Researcher: The target is a PDZ domain-containing protein from Guillardia theta, possibly just one domain of it. Where does our 78-residue minibinder sit?

Target sequence: MNASLASTKQPAGQGKRGGVGIVCCHEDLSGALRVIACVKGSPAERSKKIFPGMALVKIDEEPVEGKSMERIGILMGGTIGSSVRLTLLQPDKHPVSVTLQRAPC

Starting binder: QDNLEISAEVEPTRTRLPSGRIQTIFPTIIRVRVNGEEVVRRYAIDPEDFGGRVPSPLVEHRGHRLRFYFFVEPEESQ

Structure prediction before any mutation:
């Protein structure tokens, strides 16, 4: 869909999508989906709990393994102001759980 | 065994278009360092053009094959 089309759909501004603002990397054949940066000013950055090198392993109750990147993007995003719980692993450590509120990012 | 280090910087930039709409893009600098050897890739991600979830083209450096994913969302224009 060309975003330059003015959306004439129902003005459901309440349905506007937000996210948490992360950039990830995947290495072919063996890679986890690893965080490489948080977007400046994003919920992820403001949490002070998400750092480069962490592997994203679960979004809310959904494991990341085996899902397409499109599906992961859908799970990561949602209504601005809603919460999402991310489960991440440090390269050599236990899982850590982070709850973020989605925002424009 | 390689020492692979990846870093990135992403800061949203808002630009007013001639139409009066606000466009938000995500300039991104990614550095890939393998055993002290670095390559740099620059992107200007517009989530409205790509949906924000399209992977980067493959980046191959010193035998490592990498794809980057930008989980960013469009800002609604008013």
């Amino acid at each position: 869909m060309n975003a330059s089309l003015a959306s004439t759909k129902q003005p459901a501004g309440q349905g506007k999508r937000g996210g948490v603002g992360i950039v990830c990397c995947h290495e072919d054949l063996s890679g986890a989906l690893r965080v490489i940066a948080c977007v400046k000013g994003s919920p992820a950055e403001r949490s002070k709990k998400i750092f480069p090198g962490m592997a994203l392993v679960k979004i809310d109750e959904e494991p990341v393994e085996g899902k397409s990147m499109e599906r992961i993007g859908i799970l990561m995003g949602g209504t601005i102001g809603s919460s999402v719980r991310l489960t991440l692993l440090q390269p050599d450590k236990h899982p850590v759980s982070v709850t973020l509120q989605r925002a424009p990012c | 065994q390689d020492n692979l280090e990846i870093s990135a910087e992403v800061e949203p930039t808002r630009t007013r278009l001639p139409s009066g709409r606000i466009q938000t893009i995500f300039p991104t600098i990614i550095r890939v360092r393998v055993n002290g050897e670095e390559v740099v890739r620059r992107y200007a991600i517009d989530p409205e053009d790509f949906g924000g979830r399209v992977p980067s083209p493959l980046v191959e450096h010193r035998g490592h094959r990498l794809r980057f994913y930008f989980f960013v969302e469009p800002e609604e224009s008013q």

Modeller: Its sixth strand pairs with the target strand running from Gly21 to Glu27, near a helix and several loops. Every structure and binding outcome here comes from computation, not measurement.

Researcher: Are Phe26Trp and Phe71Ala predicted to make this binder stickier?

Modeller: No, far less sticky. Binder Phe26, on strand three, rests against target Val39 and Cys105, while Phe71, on strand six, nestles among target Ile22, Cys24, Leu33, Ile72, Gly73 and Met76. The variant has no reliable pose. Alanine probably leaves that hydrophobic pocket underfilled, though the bulkier tryptophan could also contribute.

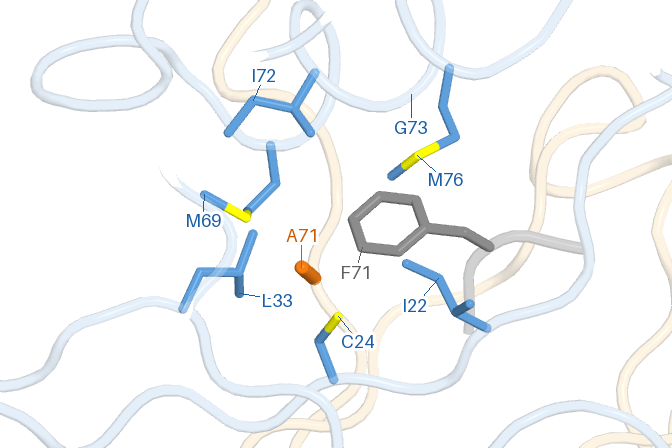
Phe71Ala overlaid on the parent pose near target Ile22, Leu33 and Met76, with the old side chain gray, the new one orange and target residues blue. Dashes in these pictures mark polar contacts in a single prediction; the text follows the consensus of the predictions, so the two can differ.

Researcher: I'm considering ordering Glu48Ile with Glu76Gln. Better or worse than the parent sequence?

Modeller: Much worse, by prediction. Of these binder loop residues, Glu48 grazes target Met1 and Glu76 lies against target Lys16. Neither replacement keeps steady contact, and binder Val10 and Glu11 let go of target Lys40. Removing negative charge near lysines may be costly.

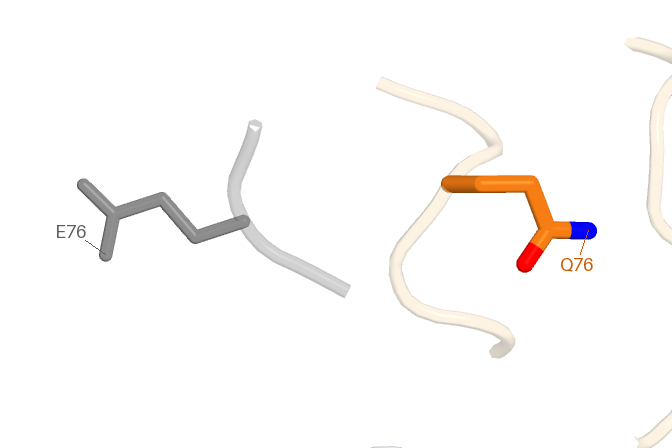
Glu76Gln with the old binder overlaid on the new pose, and no target residue close enough to draw.

Researcher: Would you keep or drop Leu66Asn with Phe68Tyr?

Modeller: Drop it; predicted binding suffers badly. On strand six, Leu66 touches target Cys25 and Glu27, and Phe68 covers target Cys25 and Ile36. No dependable pose emerges. Both edits add polar groups to a largely greasy patch, where burying them is probably unfavorable.

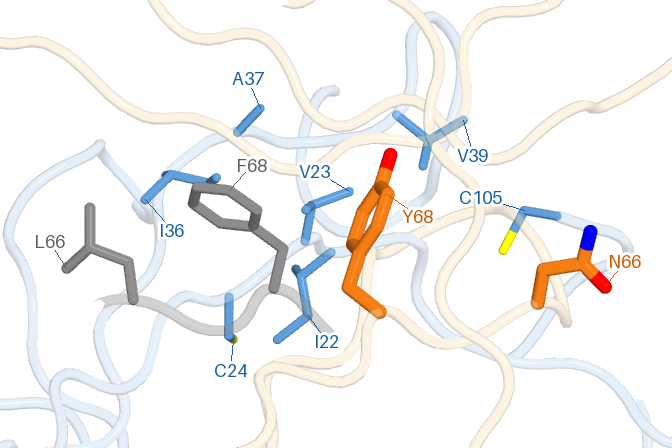
Phe68Tyr and Leu66Asn overlaid on the parent pose, with target Val23, Ile36 and Val39.

Researcher: Do Ile30Tyr and Leu58Lys hurt binding?

Modeller: Yes, severely, in the prediction. Ile30, on strand three, leans on target Ile36; Leu58, on strand five, only brushes target Asp28. The variant's placement is uncertain. Tyrosine may crowd the interface, or lysine may unsettle the binder's sheet.

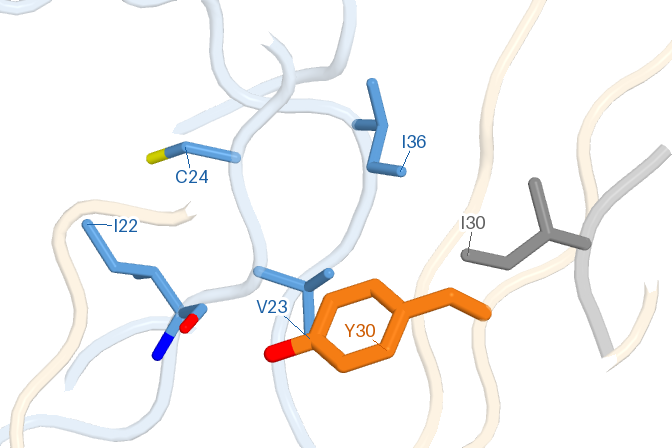
Ile30Tyr overlaid on the parent pose beside target Val23 and Ile36.

Researcher: Tell me whether Ser7Val with Arg53Tyr gains or loses affinity.

Modeller: It loses a lot of predicted affinity. On strand one, Ser7 has no steady contact, and valine just grazes target Ile36. Loop residue Arg53 sits near the like-charged target Arg17, whereas tyrosine reaches target Gly73 and Gly77. The pose shifts, adding contacts with target Val23 and Met69, but strand one leaves target Cys25 and Lys40, which may outweigh any relief from repulsion.

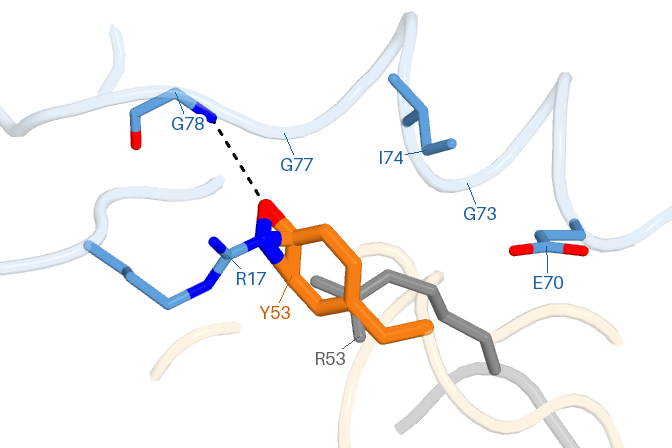
Arg53Tyr with target Arg17, Gly73 and Gly77.

Researcher: Would Ile6Leu and Val10Gly strengthen the grip?

Modeller: No, the modelled grip weakens sharply. Both are on strand one. Leucine keeps Ile6's contacts with target Cys25 and Ile36, but glycine loses Val10's contact with target Val39 and its backbone hydrogen bond to target Lys40, and the binder shifts. I suspect glycine, which is flexible and favors strands poorly.

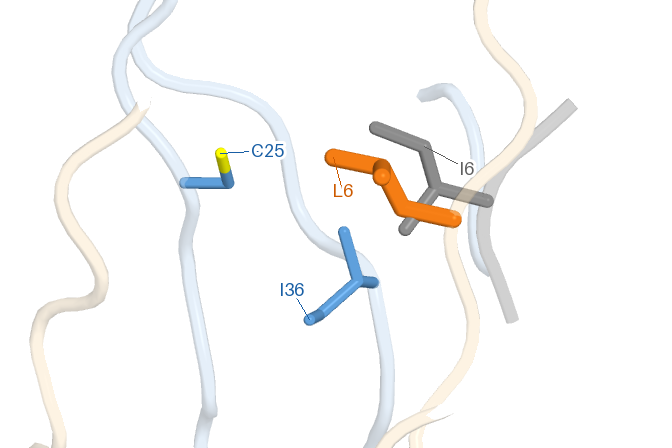
Ile6Leu beside target Cys25 and Ile36.

Researcher: Do Ser7Thr and Ala8Asn make it stickier?

Modeller: No, it's predicted to be much less sticky. On strand one, Ser7 makes no lasting contact, while Ala8 sits against target Ile36. With no trustworthy pose, I can only infer that asparagine is too large or polar for that spot.

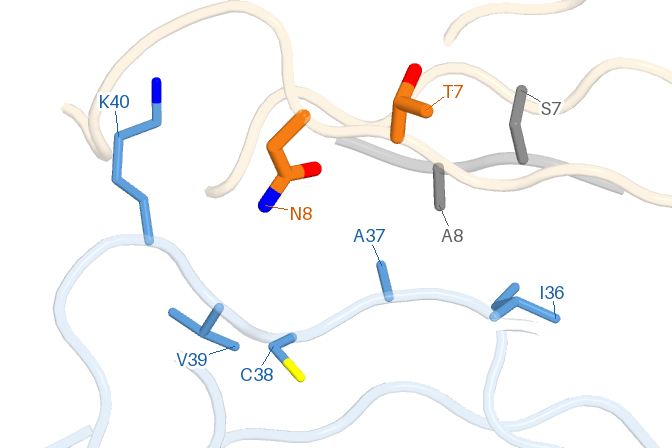
Ala8Asn and Ser7Thr overlaid on the parent pose near target Ile36, Ala37 and Val39.

Researcher: If I order Ile30Val with His64Asn, should I expect better or worse?

Modeller: Worse; computed binding drops steeply. Ile30 meets target Ile36, and His64, on strand six, touches and hydrogen-bonds to target Glu27. Both replacements are smaller and may fall short of their partners, but the variant has no reliable pose to inspect.

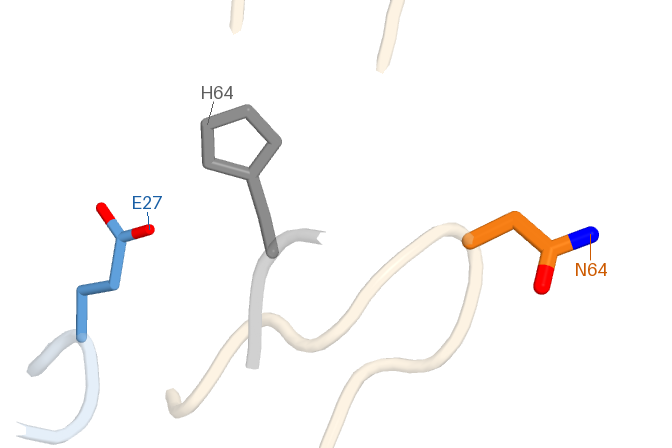
His64Asn overlaid on the parent pose beside target Glu27.

Researcher: Keep or drop Arg65Gln with Glu73Asp?

Modeller: Drop it; the predicted loss is large. Arg65, on strand six, forms a salt bridge and backbone hydrogen bond with target Asp28. Loop residue Glu73 forms a salt bridge with target Arg17 and a backbone bond with target Cys105. The new pose is unresolved, but removing one charge and shortening another could disrupt both bridges.

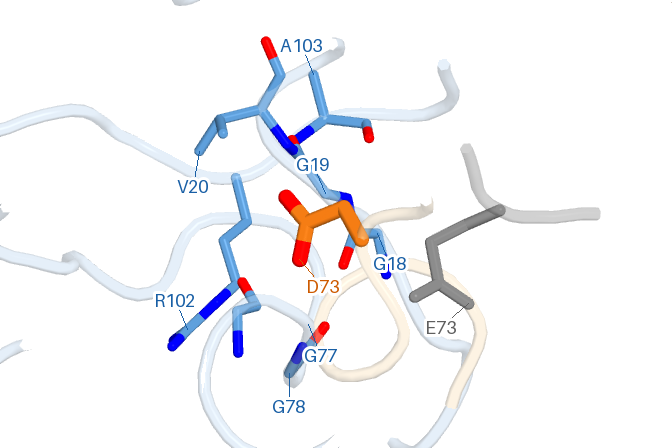
Glu73Asp overlaid on the parent pose near target Gly18, Gly19 and Arg102.

Researcher: Does Ser7Val with Leu66Asn hurt?

Modeller: Yes, predicted binding falls heavily, and no convincing pose forms. Ser7 has no steady partner, whereas Leu66 lies against target Cys25 and Glu27. Losing that nonpolar cover is a plausible cause, but both edits have appeared in other losing pairs, so neither is singled out.

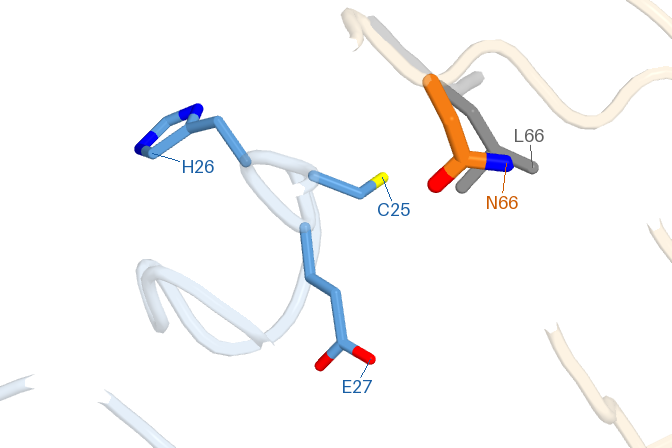
Leu66Asn with target Cys25, His26 and Glu27.

Researcher: Does Phe26Tyr with Arg53Tyr gain or lose affinity?

Modeller: It gains predicted affinity and becomes the parent sequence. Binder Tyr26 keeps the ring's contacts with target Val39 and Cys105 and adds a hydrogen bond to the Cys105 backbone. Binder Tyr53 has no steady contact but removes the positive charge near target Arg17. Elsewhere, binder Phe71 gains a backbone bond to target Gly21, while Ile30 leaves target Ile36. Either edit could help, and Arg53Tyr's earlier loss evidently depends on context.

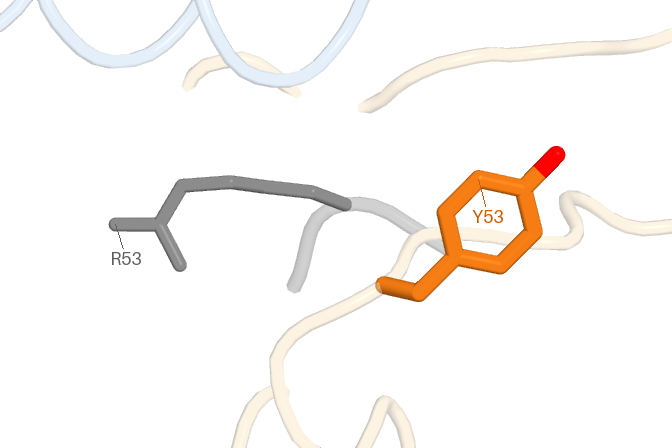
Arg53Tyr with the old binder overlaid on the new pose, and no target residue within drawing range.

Researcher: Would Ala8Glu and Arg67His strengthen the grip?

Modeller: No, they're predicted to weaken it greatly. Ala8 faces target Ile36; Arg67, on strand six, touches target Leu29 and bonds to target His26, backbone to backbone. The variant finds no dependable placement. Glutamate may fit poorly against isoleucine, as asparagine might, though histidine could share the blame.

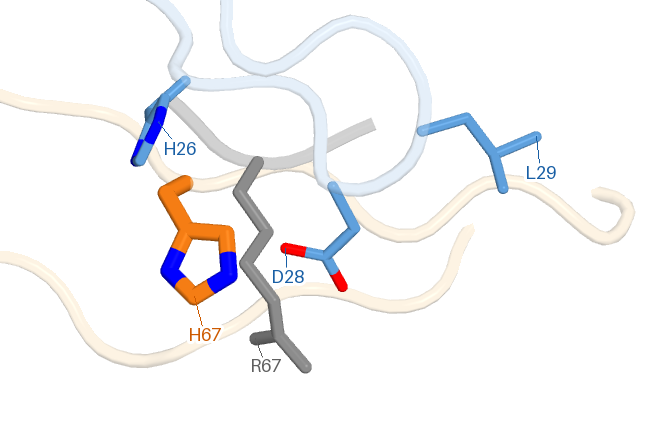
Arg67His near target His26, Asp28 and Leu29.

Researcher: Is the binder stickier with Glu11Ile and Tyr69Asp?

Modeller: No, far less sticky in the model. On strand one, isoleucine loses Glu11's contact with target Lys40. On strand six, Tyr69 lies against target His26 and Met69 and makes a backbone bond with target Cys24. Aspartate still touches Met69 and hydrogen-bonds to His26, but the Cys24 bond disappears and the pose moves. Looser strand pairing probably contributes.

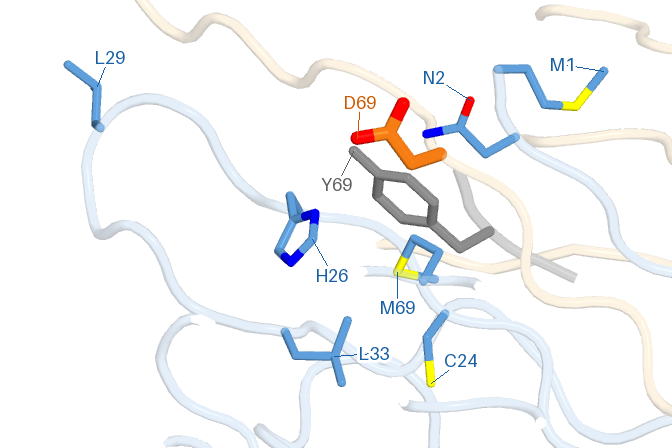
Tyr69Asp among target Cys24, His26, Leu33 and Met69.

Researcher: Is Arg65Tyr with Glu73Met a better or worse order than the parent sequence?

Modeller: Far worse, according to the prediction. Arg65 contacts target Asp28, though without a salt bridge in this parent. Glu73 lies along target Arg17, Gly18 and Gly19, pairing its charge with the arginine. No reliable pose remains, but neutral methionine cannot form that bridge, which may matter.

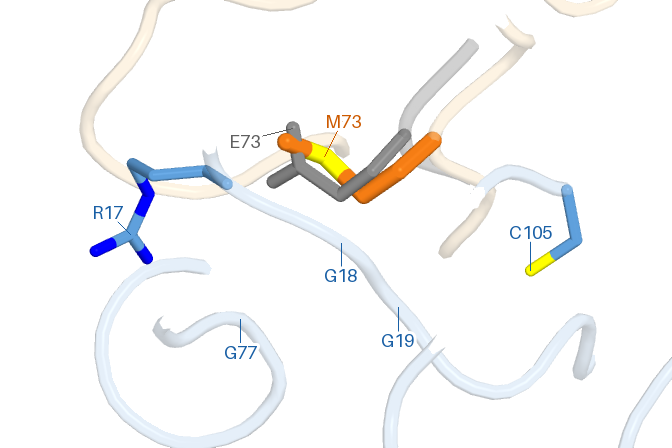
Glu73Met near target Arg17, Gly18, Gly19 and Cys105.

Researcher: Would you keep Tyr69Ile with Glu76Tyr?

Modeller: Drop it; expected binding suffers greatly. Loop residue Glu76 now only skims target Lys16, while Tyr69 rests on target His26 and Met69. The variant's pose is uncertain. Isoleucine suits strands, but may not replace a broad, flat ring here.

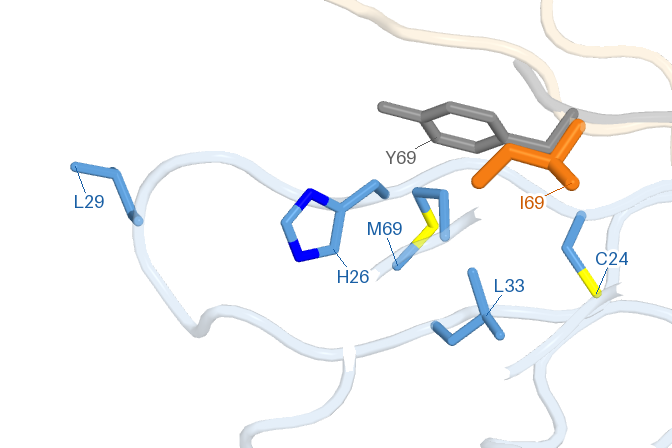
Tyr69Ile with target His26, Leu33 and Met69.

Researcher: Do Arg67Lys and Tyr69Lys hurt binding?

Modeller: Yes, the predicted damage is large, with no credible pose. Lysine preserves Arg67's charge beside target Leu29, but replaces Tyr69's ring with a flexible, charged chain by target His26 and Met69. That seems the likelier problem, although it isn't isolated.

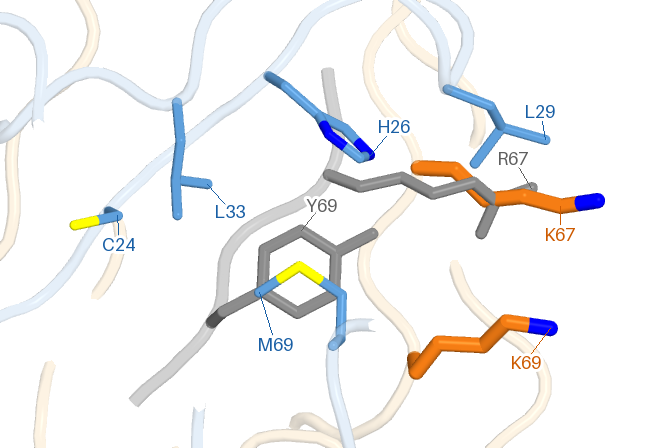
Tyr69Lys and Arg67Lys overlaid on the parent pose near target His26, Leu29 and Met69.

Researcher: Tell me whether Tyr43Phe with Pro57Val gains or loses affinity.

Modeller: It gains, by prediction, and becomes the parent sequence. These positions, on strands four and five, have no steady target contact before or after. Binder Phe68 newly reaches target Val23 and Tyr69 reaches target Leu33, while other contacts lapse, including Ala8 with target Ile36. The contacts don't clearly explain the gain; replacing proline may make the binder's sheet more regular.

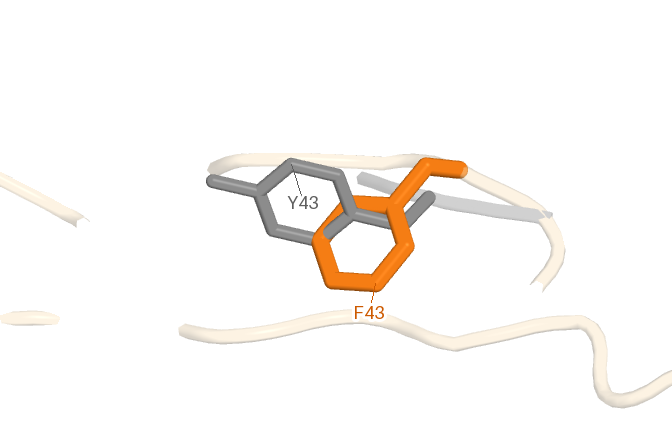
Tyr43Phe, with no target residue near enough to draw.

Researcher: Would Tyr53Glu and Val72Phe strengthen the grip?

Modeller: No, predicted binding stays roughly level, so the parent sequence stands. Both sit in loops. Tyr53 now touches target Glu70, and glutamate puts a like charge there. Val72 grazes target Val39 and Cys105; phenylalanine settles against Val39, while binder Tyr26 loses that contact. Gains and losses may cancel.

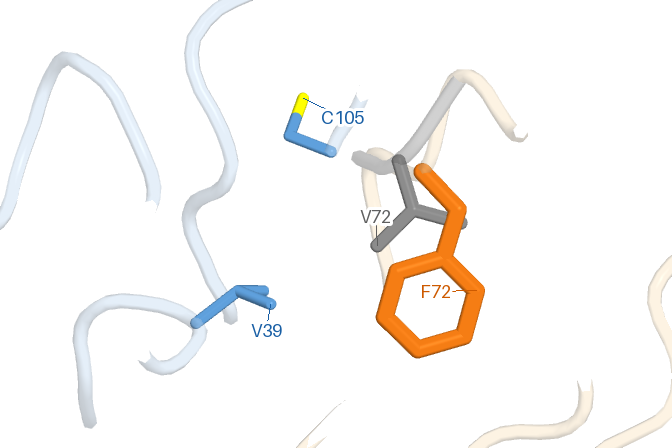
Val72Phe beside target Val39 and Cys105.

Researcher: Do Tyr69Val and Phe71Ser make it stickier?

Modeller: No, less sticky in the prediction. Both keep their backbone bonds along strand six, but the pose shifts. Valine loses Tyr69's contacts with target His26 and Leu33. Serine adds a hydrogen bond to the target Val20 backbone and still touches target Ile22 and Met76, yet gives up Cys24, Leu33, Ile72 and Gly73. Strand pairing apparently can't fully replace the rings.

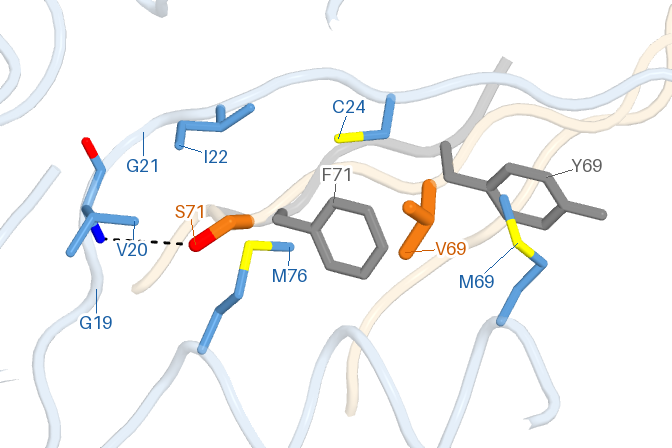
Phe71Ser and Tyr69Val near target Val20, Ile22, Cys24 and Met76.

Researcher: Which design comes out best overall?

Modeller: The one carrying Phe26Tyr, Tyr43Phe, Arg53Tyr and Pro57Val. It's predicted to bind far better than the start, with a confidently modelled interface.

Final binder: QDNLEISAEVEPTRTRLPSGRIQTIYPTIIRVRVNGEEVVRRFAIDPEDFGGYVPSVLVEHRGHRLRFYFFVEPEESQ

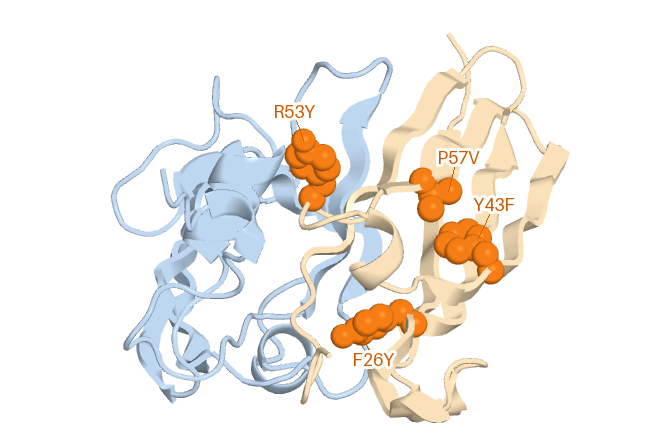
The whole final complex, with the target pale blue, the binder pale orange and side chains that differ from the start as orange spheres.

Researcher: What does this target want from a binder?

Modeller: Every step pairs edits, so individual preferences are inferences. The predictions favor a binder strand whose backbone pairs with target Gly21, Ile22, Cys24, His26 and Asp28. It carries nonpolar Leu66, Phe68 and Phe70 over target Val23, Cys25 and Ile36, aromatic Tyr69 against target His26 and Met69, and Phe71 in the pocket by target Ile22 and Met76.

Around it, they favor binder Val10 and Glu11 by target Val39 and Lys40, Tyr26 bonding to the target Cys105 backbone, His64 bonding to target Glu27, and a full-length acidic side chain at binder position 73 for target Arg17. They argue against shrinking the rings at binder positions 69 and 71, polar replacements at 8 and 66, glycine at 10, and removing the charges that face target Arg17 and Lys40.